# A minibinder against a bacterial DUF503 protein

The surface this binder covered, on a bacterial protein containing DUF503, ran across loops, strands and the end of a helix. It was largely acidic, with exposed backbone groups and a nonpolar patch formed by a tyrosine and a leucine.

Here is the target: MLFFQDTLKVNSFIKRGCFMFLGTLTFDLYMPESDSLKGKRFIVKSLKDRLRKRFNVSVAEDANDLWQRTTLWVVCVSNEGQHLDSTMQGVRGMIEKEPLIEVLNCTIDVS

And here is the 65-residue starting binder: SRRFTLRRMRRVLARYRAETDPGARQRLIDHYAFLLGRVQGRPQPTEDPAGHAKSVAEVRALVAQ

None of these binders was made or tested, so every structure and binding effect is a prediction.

At the outset, the binder's first helix faced the target's Glu96 to Glu102 stretch, its second helix reached from Asp35 across to Leu104, and a following loop also met Leu104. Each candidate was compared with the working design, meaning the best one up to that point.

## 1. Candidate F4W with L35G

When F4W and L35G were introduced into the starting binder, predicted binding declined steeply. The binder's Phe4, in the first helix, had only grazed target Glu96, and Leu35, in the second, had only grazed Glu102. Yet the candidate could not be placed reliably. Such slight contacts don't explain that; glycine may have destabilized its helix, but neither mutation was tried alone.

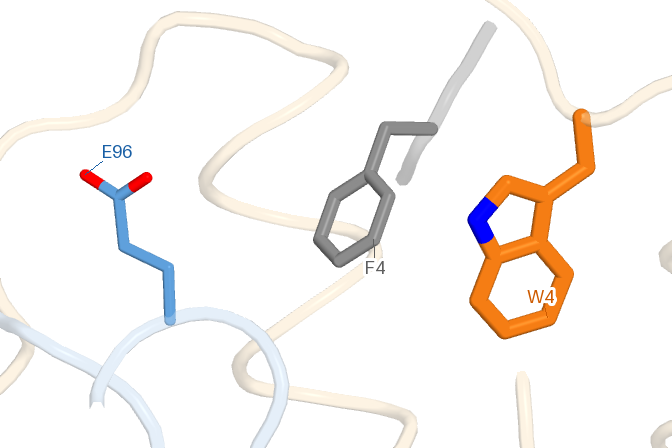
F4W is overlaid on the earlier pose near target Glu96, with the old side chain gray, the new one orange and the target blue. Only one of the repeated predictions is pictured each time, with dashes for its possible hydrogen bonds; some don't hold up in repeat predictions, and the text doesn't count them.

## 2. Candidate H31M

For H31M, the predicted affinity was flagged as sharply down. His31, in the binder's second helix, had nestled against target Pro32, Glu33 and Glu102, hydrogen bonding to both glutamates. Methionine cannot donate those bonds, which may be why no dependable pose emerged.

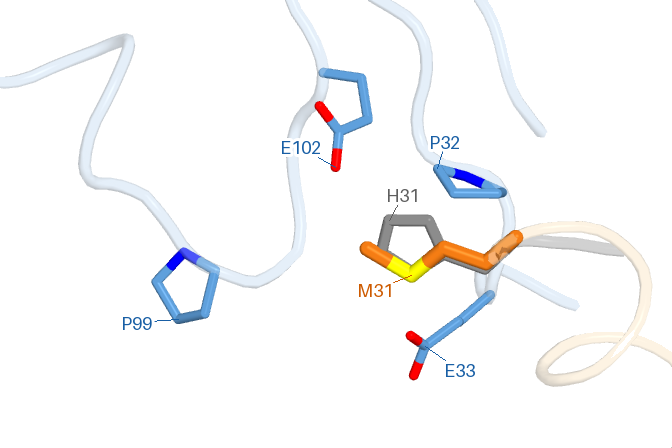
H31M is laid onto the earlier pose among target Pro32, Glu33, Pro99 and Glu102.

## 3. Candidate R8M

If R8M was made, the binder was expected to bind far worse. From the first helix, Arg8 had hydrogen bonded to the target backbone at Glu96, Glu98 and Pro99 and formed a salt bridge with Glu102. Methionine offered length without charge or donors, probably too little for this site, and the binder's position became uncertain.

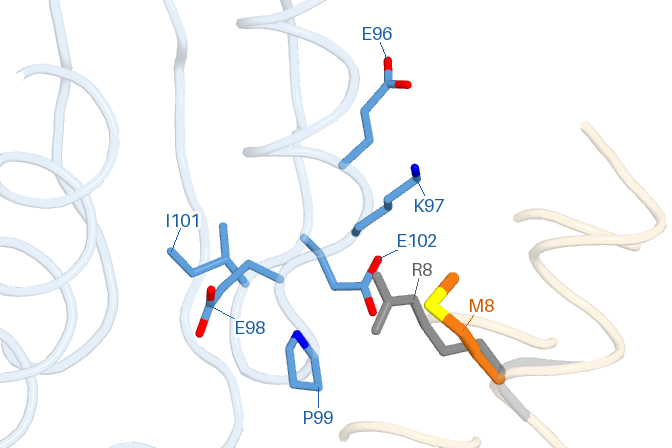
R8M is superimposed on the earlier pose beside target Glu96, Glu98, Pro99 and Glu102.

## 4. Candidate R8Y

When R8Y went into the working design, modelled binding fell a long way. Tyrosine can donate a hydrogen bond, but its neutral hydroxyl presumably could not replace arginine's hold on the target backbone and Glu102. No trustworthy arrangement of the complex resulted.

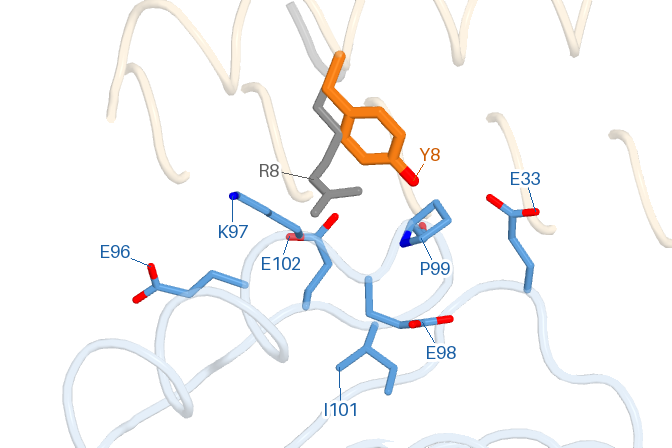
R8Y is set onto the earlier pose near target Glu33, Glu96, Pro99 and Glu102.

## 5. Candidate R8F

For R8F, the computed affinity read far lower. The binder adopted a different pose, with Phe8 against target Asp35, Trp67 and Gln68. Those contacts apparently did not compensate for leaving the polar site that arginine had occupied.

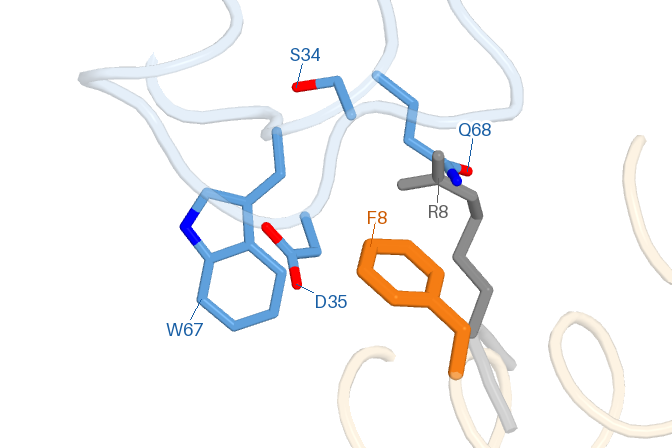
R8F is shown with the old binder laid onto the new pose, near target Ser34, Asp35, Trp67 and Gln68.

## 6. Candidate F34V with L35R

If F34V and L35R were made in the second helix, the binder was predicted to bind much less well. Its Phe34 had rested on target Tyr30, Glu102 and Leu104, while Leu35 had been marginal. The candidate had no convincing pose. Valine may have been too short, or arginine disruptive; the pair left that open.

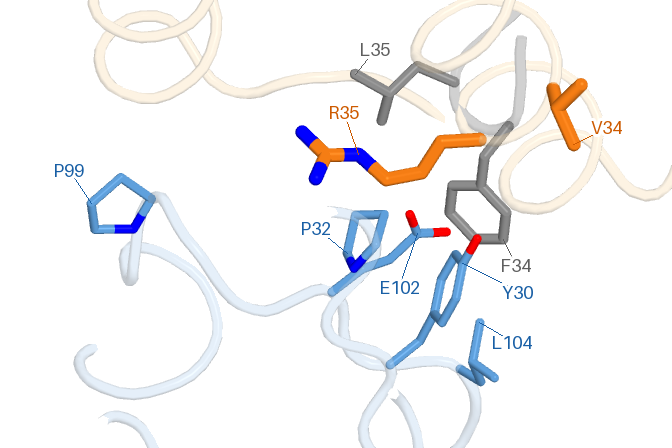
F34V and L35R appear with target Tyr30, Pro32, Pro99, Glu102 and Leu104.

## 7. Candidate F34Q with R38N

When F34Q and R38N were introduced, predicted binding dropped heavily. Arg38, in the binder's second helix, had made a salt bridge to target Glu102 and a hydrogen bond to the Val103 backbone. Asparagine was shorter and uncharged, while glutamine replaced Phe34's ring with a polar group. Either could explain why the binder no longer docked reliably.

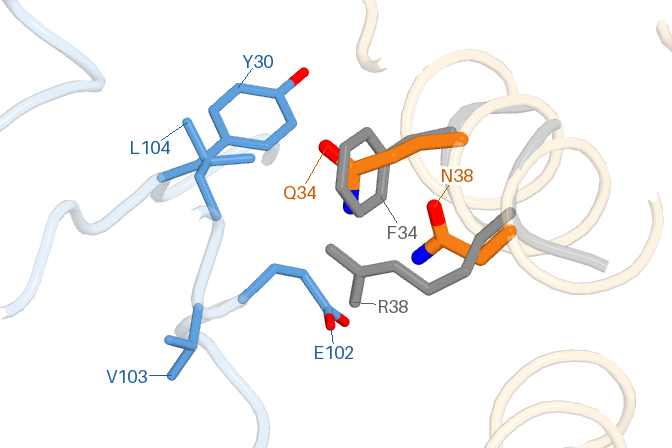
F34Q and R38N are overlaid on the earlier pose with target Tyr30, Glu102, Val103 and Leu104.

## 8. Candidate R8K

For R8K, the predicted affinity was flagged as up. The binder's Lys8 kept the salt bridge to target Glu102 and the backbone hydrogen bonds at Glu96 and Glu98, while trading the Pro99 contacts for a bond to the Ile101 backbone. Its compact, charged tip may have fitted these carbonyls better than arginine's broad one, while supplying the charge that methionine, tyrosine and phenylalanine lacked. R8K became the first mutation carried forward.

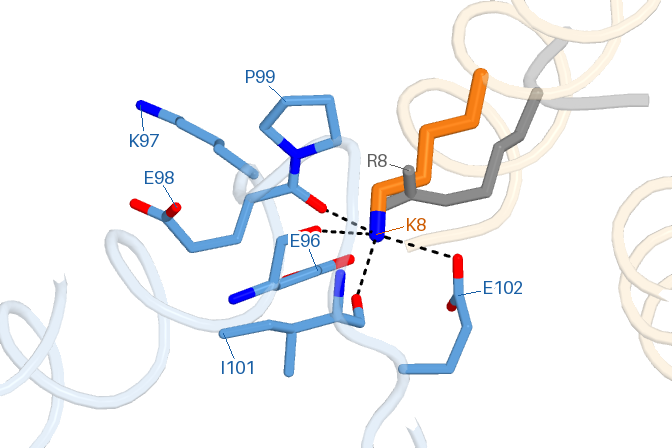
R8K is seen among target Glu96, Glu98, Pro99, Ile101 and Glu102.

## 9. Candidate R27F

If R27F was added, the binder was expected to hold the target far more weakly. Arg27, in the second helix, had paired with target Asp35 and hydrogen bonded to the Glu33 backbone. Phenylalanine could do neither, a likely reason the pose became unreliable.

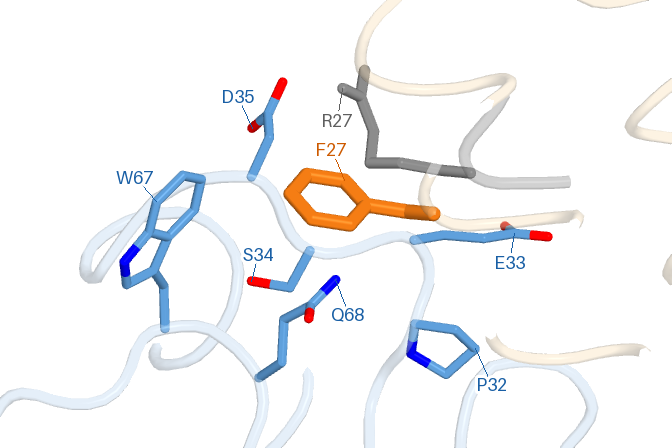
R27F is drawn near target Glu33, Asp35, Trp67 and Gln68.

## 10. Candidate F4R

When F4R was introduced, modelled binding held about steady. In the working design, Phe4 now lay against target Glu96 and Lys97. Arginine preserved that packing and added a salt bridge to Glu96, but brought its charge close to Lys97. Attraction and repulsion may have cancelled, and Phe4 stayed.

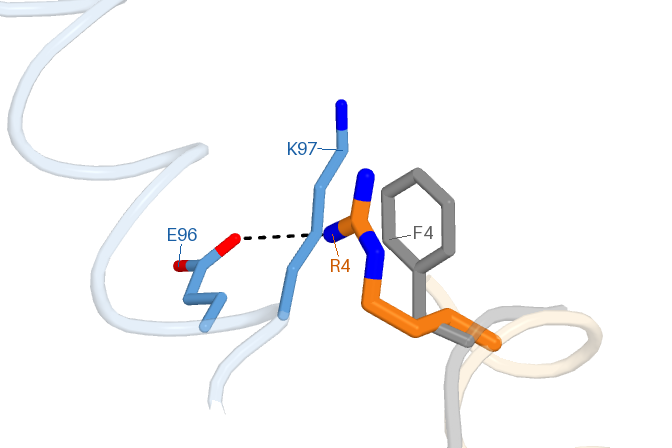
F4R sits beside target Glu96 and Lys97.

## 11. Candidate F4Y with H31N

For F4Y with H31N, the computed affinity came out far down. With no credible pose, I cannot say what became of Phe4's packing or His31's bonds to target Glu33 and Glu102. The H31M result made losing histidine the natural suspect, although tyrosine could have contributed.

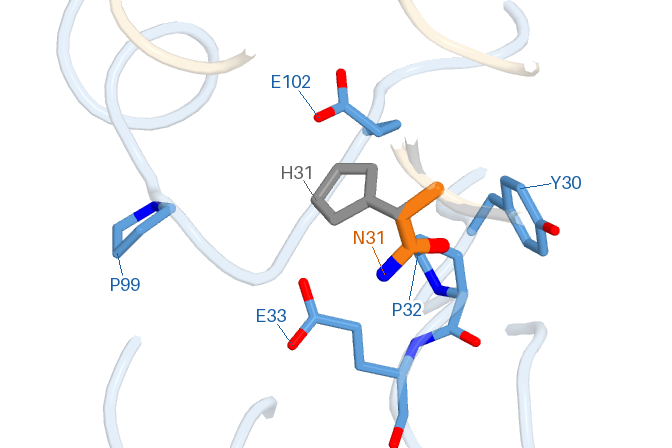
H31N is placed on the earlier pose near target Tyr30, Pro32, Glu33 and Glu102.

## 12. Candidate F4I with T46F

If F4I and T46F were made, the binder was predicted to bind better. Ile4 maintained the packing against target Glu96 and Lys97. In the binder's loop, Thr46 had merely brushed target Arg69, whereas Phe46 lay against Tyr30, Arg69 and Leu104. The binder's Lys8 also shifted its packing from Glu102 to Lys97. Covering the nonpolar patch was a plausible source of the gain, but neither mutation was isolated. Both joined the working design.

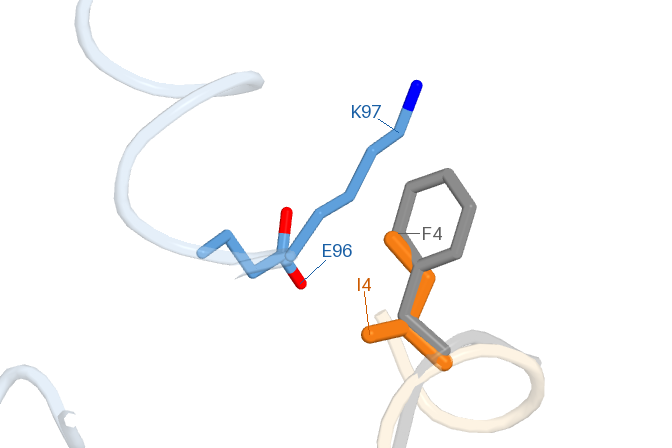
F4I is shown next to target Glu96 and Lys97.

## 13. Candidate F34L with Q44I

When F34L and Q44I were introduced, predicted binding hardly moved. The binder's Leu34 still reached target Tyr30 and Glu102 but lost Leu104. In the binder's loop, Ile44 touched Leu104 without glutamine's hydrogen bond to its backbone. Those lost contacts may have been dispensable, or the mutations may have offset each other. Neither was kept.

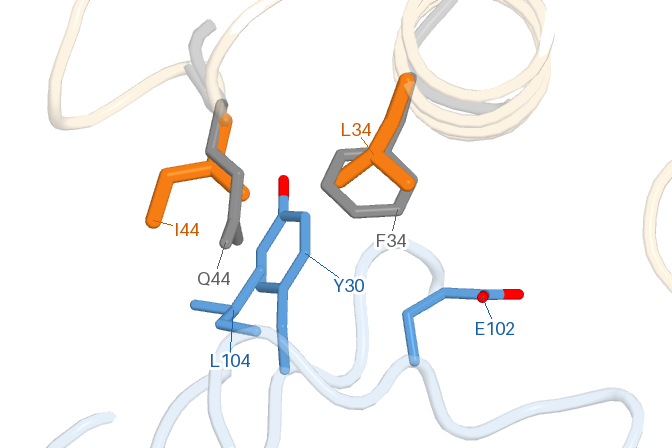
F34L and Q44I appear alongside target Tyr30, Glu102 and Leu104.

## 14. Candidate H31S

For H31S, the modelled affinity was marked down. Serine retained contact with target Pro32 but lost the packing and hydrogen bonds to Glu33 and Glu102, probably because it was too short. The binder's Leu35 gained contact with Glu102, apparently without making up the difference.

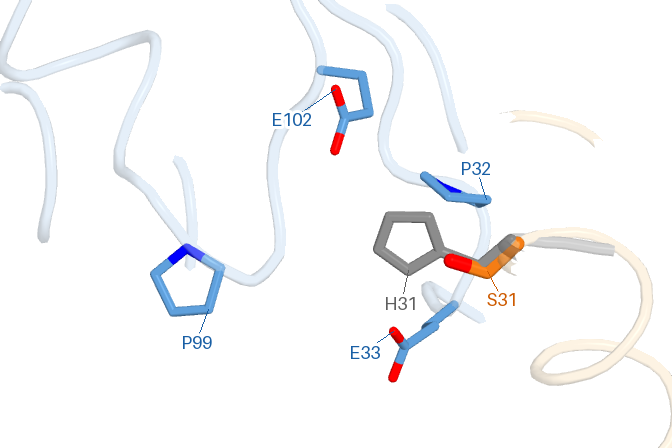
H31S is drawn among target Pro32, Glu33, Pro99 and Glu102.

## 15. Candidate Q44N

If Q44N was made, the binder was expected to bind more tightly. Asn44 stayed against target Leu104 but gave up the backbone hydrogen bond, so the contacts don't explain the gain. Perhaps the shorter side chain sat more comfortably in the binder's loop. Q44N was carried forward.

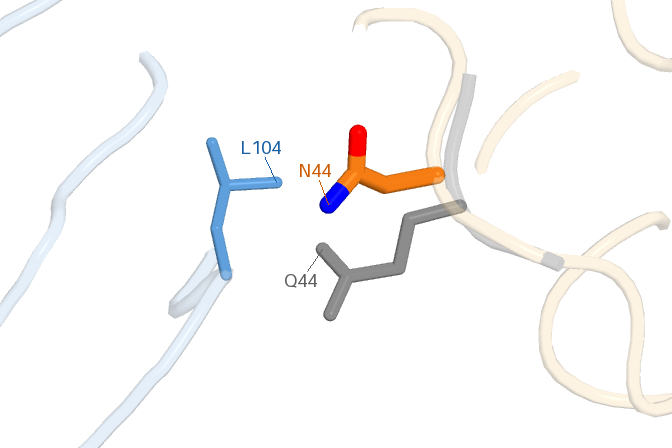
Q44N is pictured with target Leu104.

## 16. Candidate R3E

When R3E was introduced, computed binding stayed roughly level. Neither arginine nor glutamate at this first-helix position made lasting contact with the target, which probably explains why reversing the charge mattered so little. The working design kept Arg3.

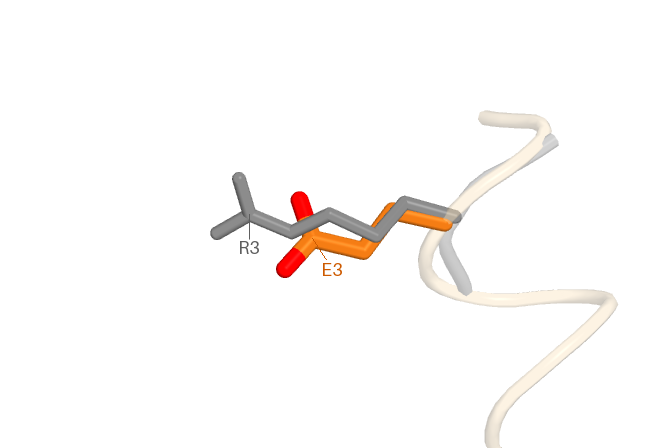
R3E is shown with no target residue near enough to draw.

## 17. Candidate S1T with R11F

For S1T with R11F, the predicted affinity read essentially flat. At the binder's amino terminus, Thr1 retained serine's hydrogen bond to target Glu96, made through the binder's backbone. In the first helix, Phe11 lost arginine's packing against target Pro99, suggesting that this contact was minor. Neither mutation was retained.

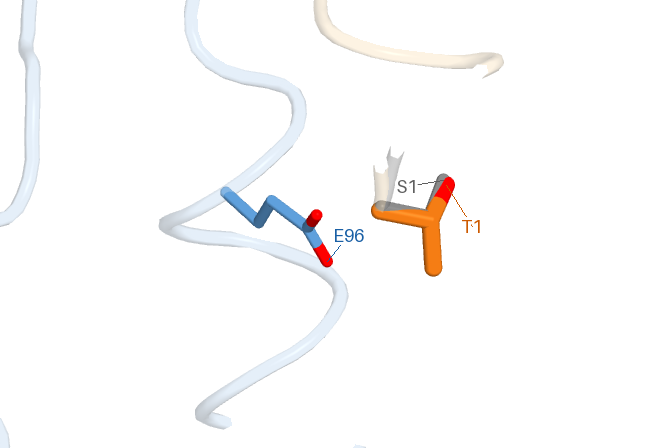
S1T is seen beside target Glu96.

## The final design

The best design overall carried F4I, R8K, Q44N and T46F. Its predicted binding was far better than that of the starting binder, and its interface was modelled with confidence.

Here is its sequence: SRRITLRKMRRVLARYRAETDPGARQRLIDHYAFLLGRVQGRPNPFEDPAGHAKSVAEVRALVAQ

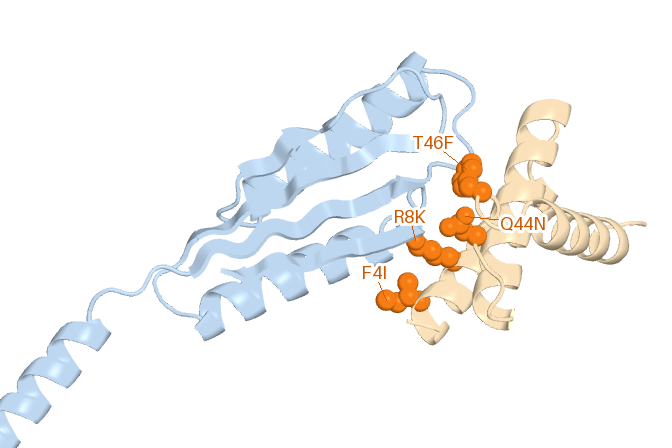
The final complex has the target in pale blue and the binder in pale orange, with side chains that differ from the start as orange spheres.

## What this target wants from a binder

The predictions favored positive charges and hydrogen bond donors facing the target's acids and exposed backbone. At binder position 8, lysine did best, ahead of arginine, engaging the target backbone and Glu102. Histidine was preferred at position 31, where it bridged target Glu33 and Glu102, and arginine at position 27, opposite Asp35. The binder's Arg15 and Arg38 added salt bridges to Glu33 and Glu102, respectively, though neither was varied alone.

Beside that polar core, the favored designs covered target Tyr30 and Leu104 with phenylalanines at binder positions 34 and 46, set Asn44 against Leu104, and laid Ile4 against target Glu96 and Lys97. Leucine appeared tolerable at position 34, although the evidence for positions 34 and 46, and for Ile4, came from paired mutations.

The predictions argued against nonpolar or aromatic replacements at binder positions 8 and 27, and against giving up His31. Less certainly, they disfavored small or polar residues at 34, glycine or arginine at 35, and asparagine at 38. Positive charge seemed to need the right neighbors: at position 4, close to target Lys97, an extra salt bridge brought no predicted gain.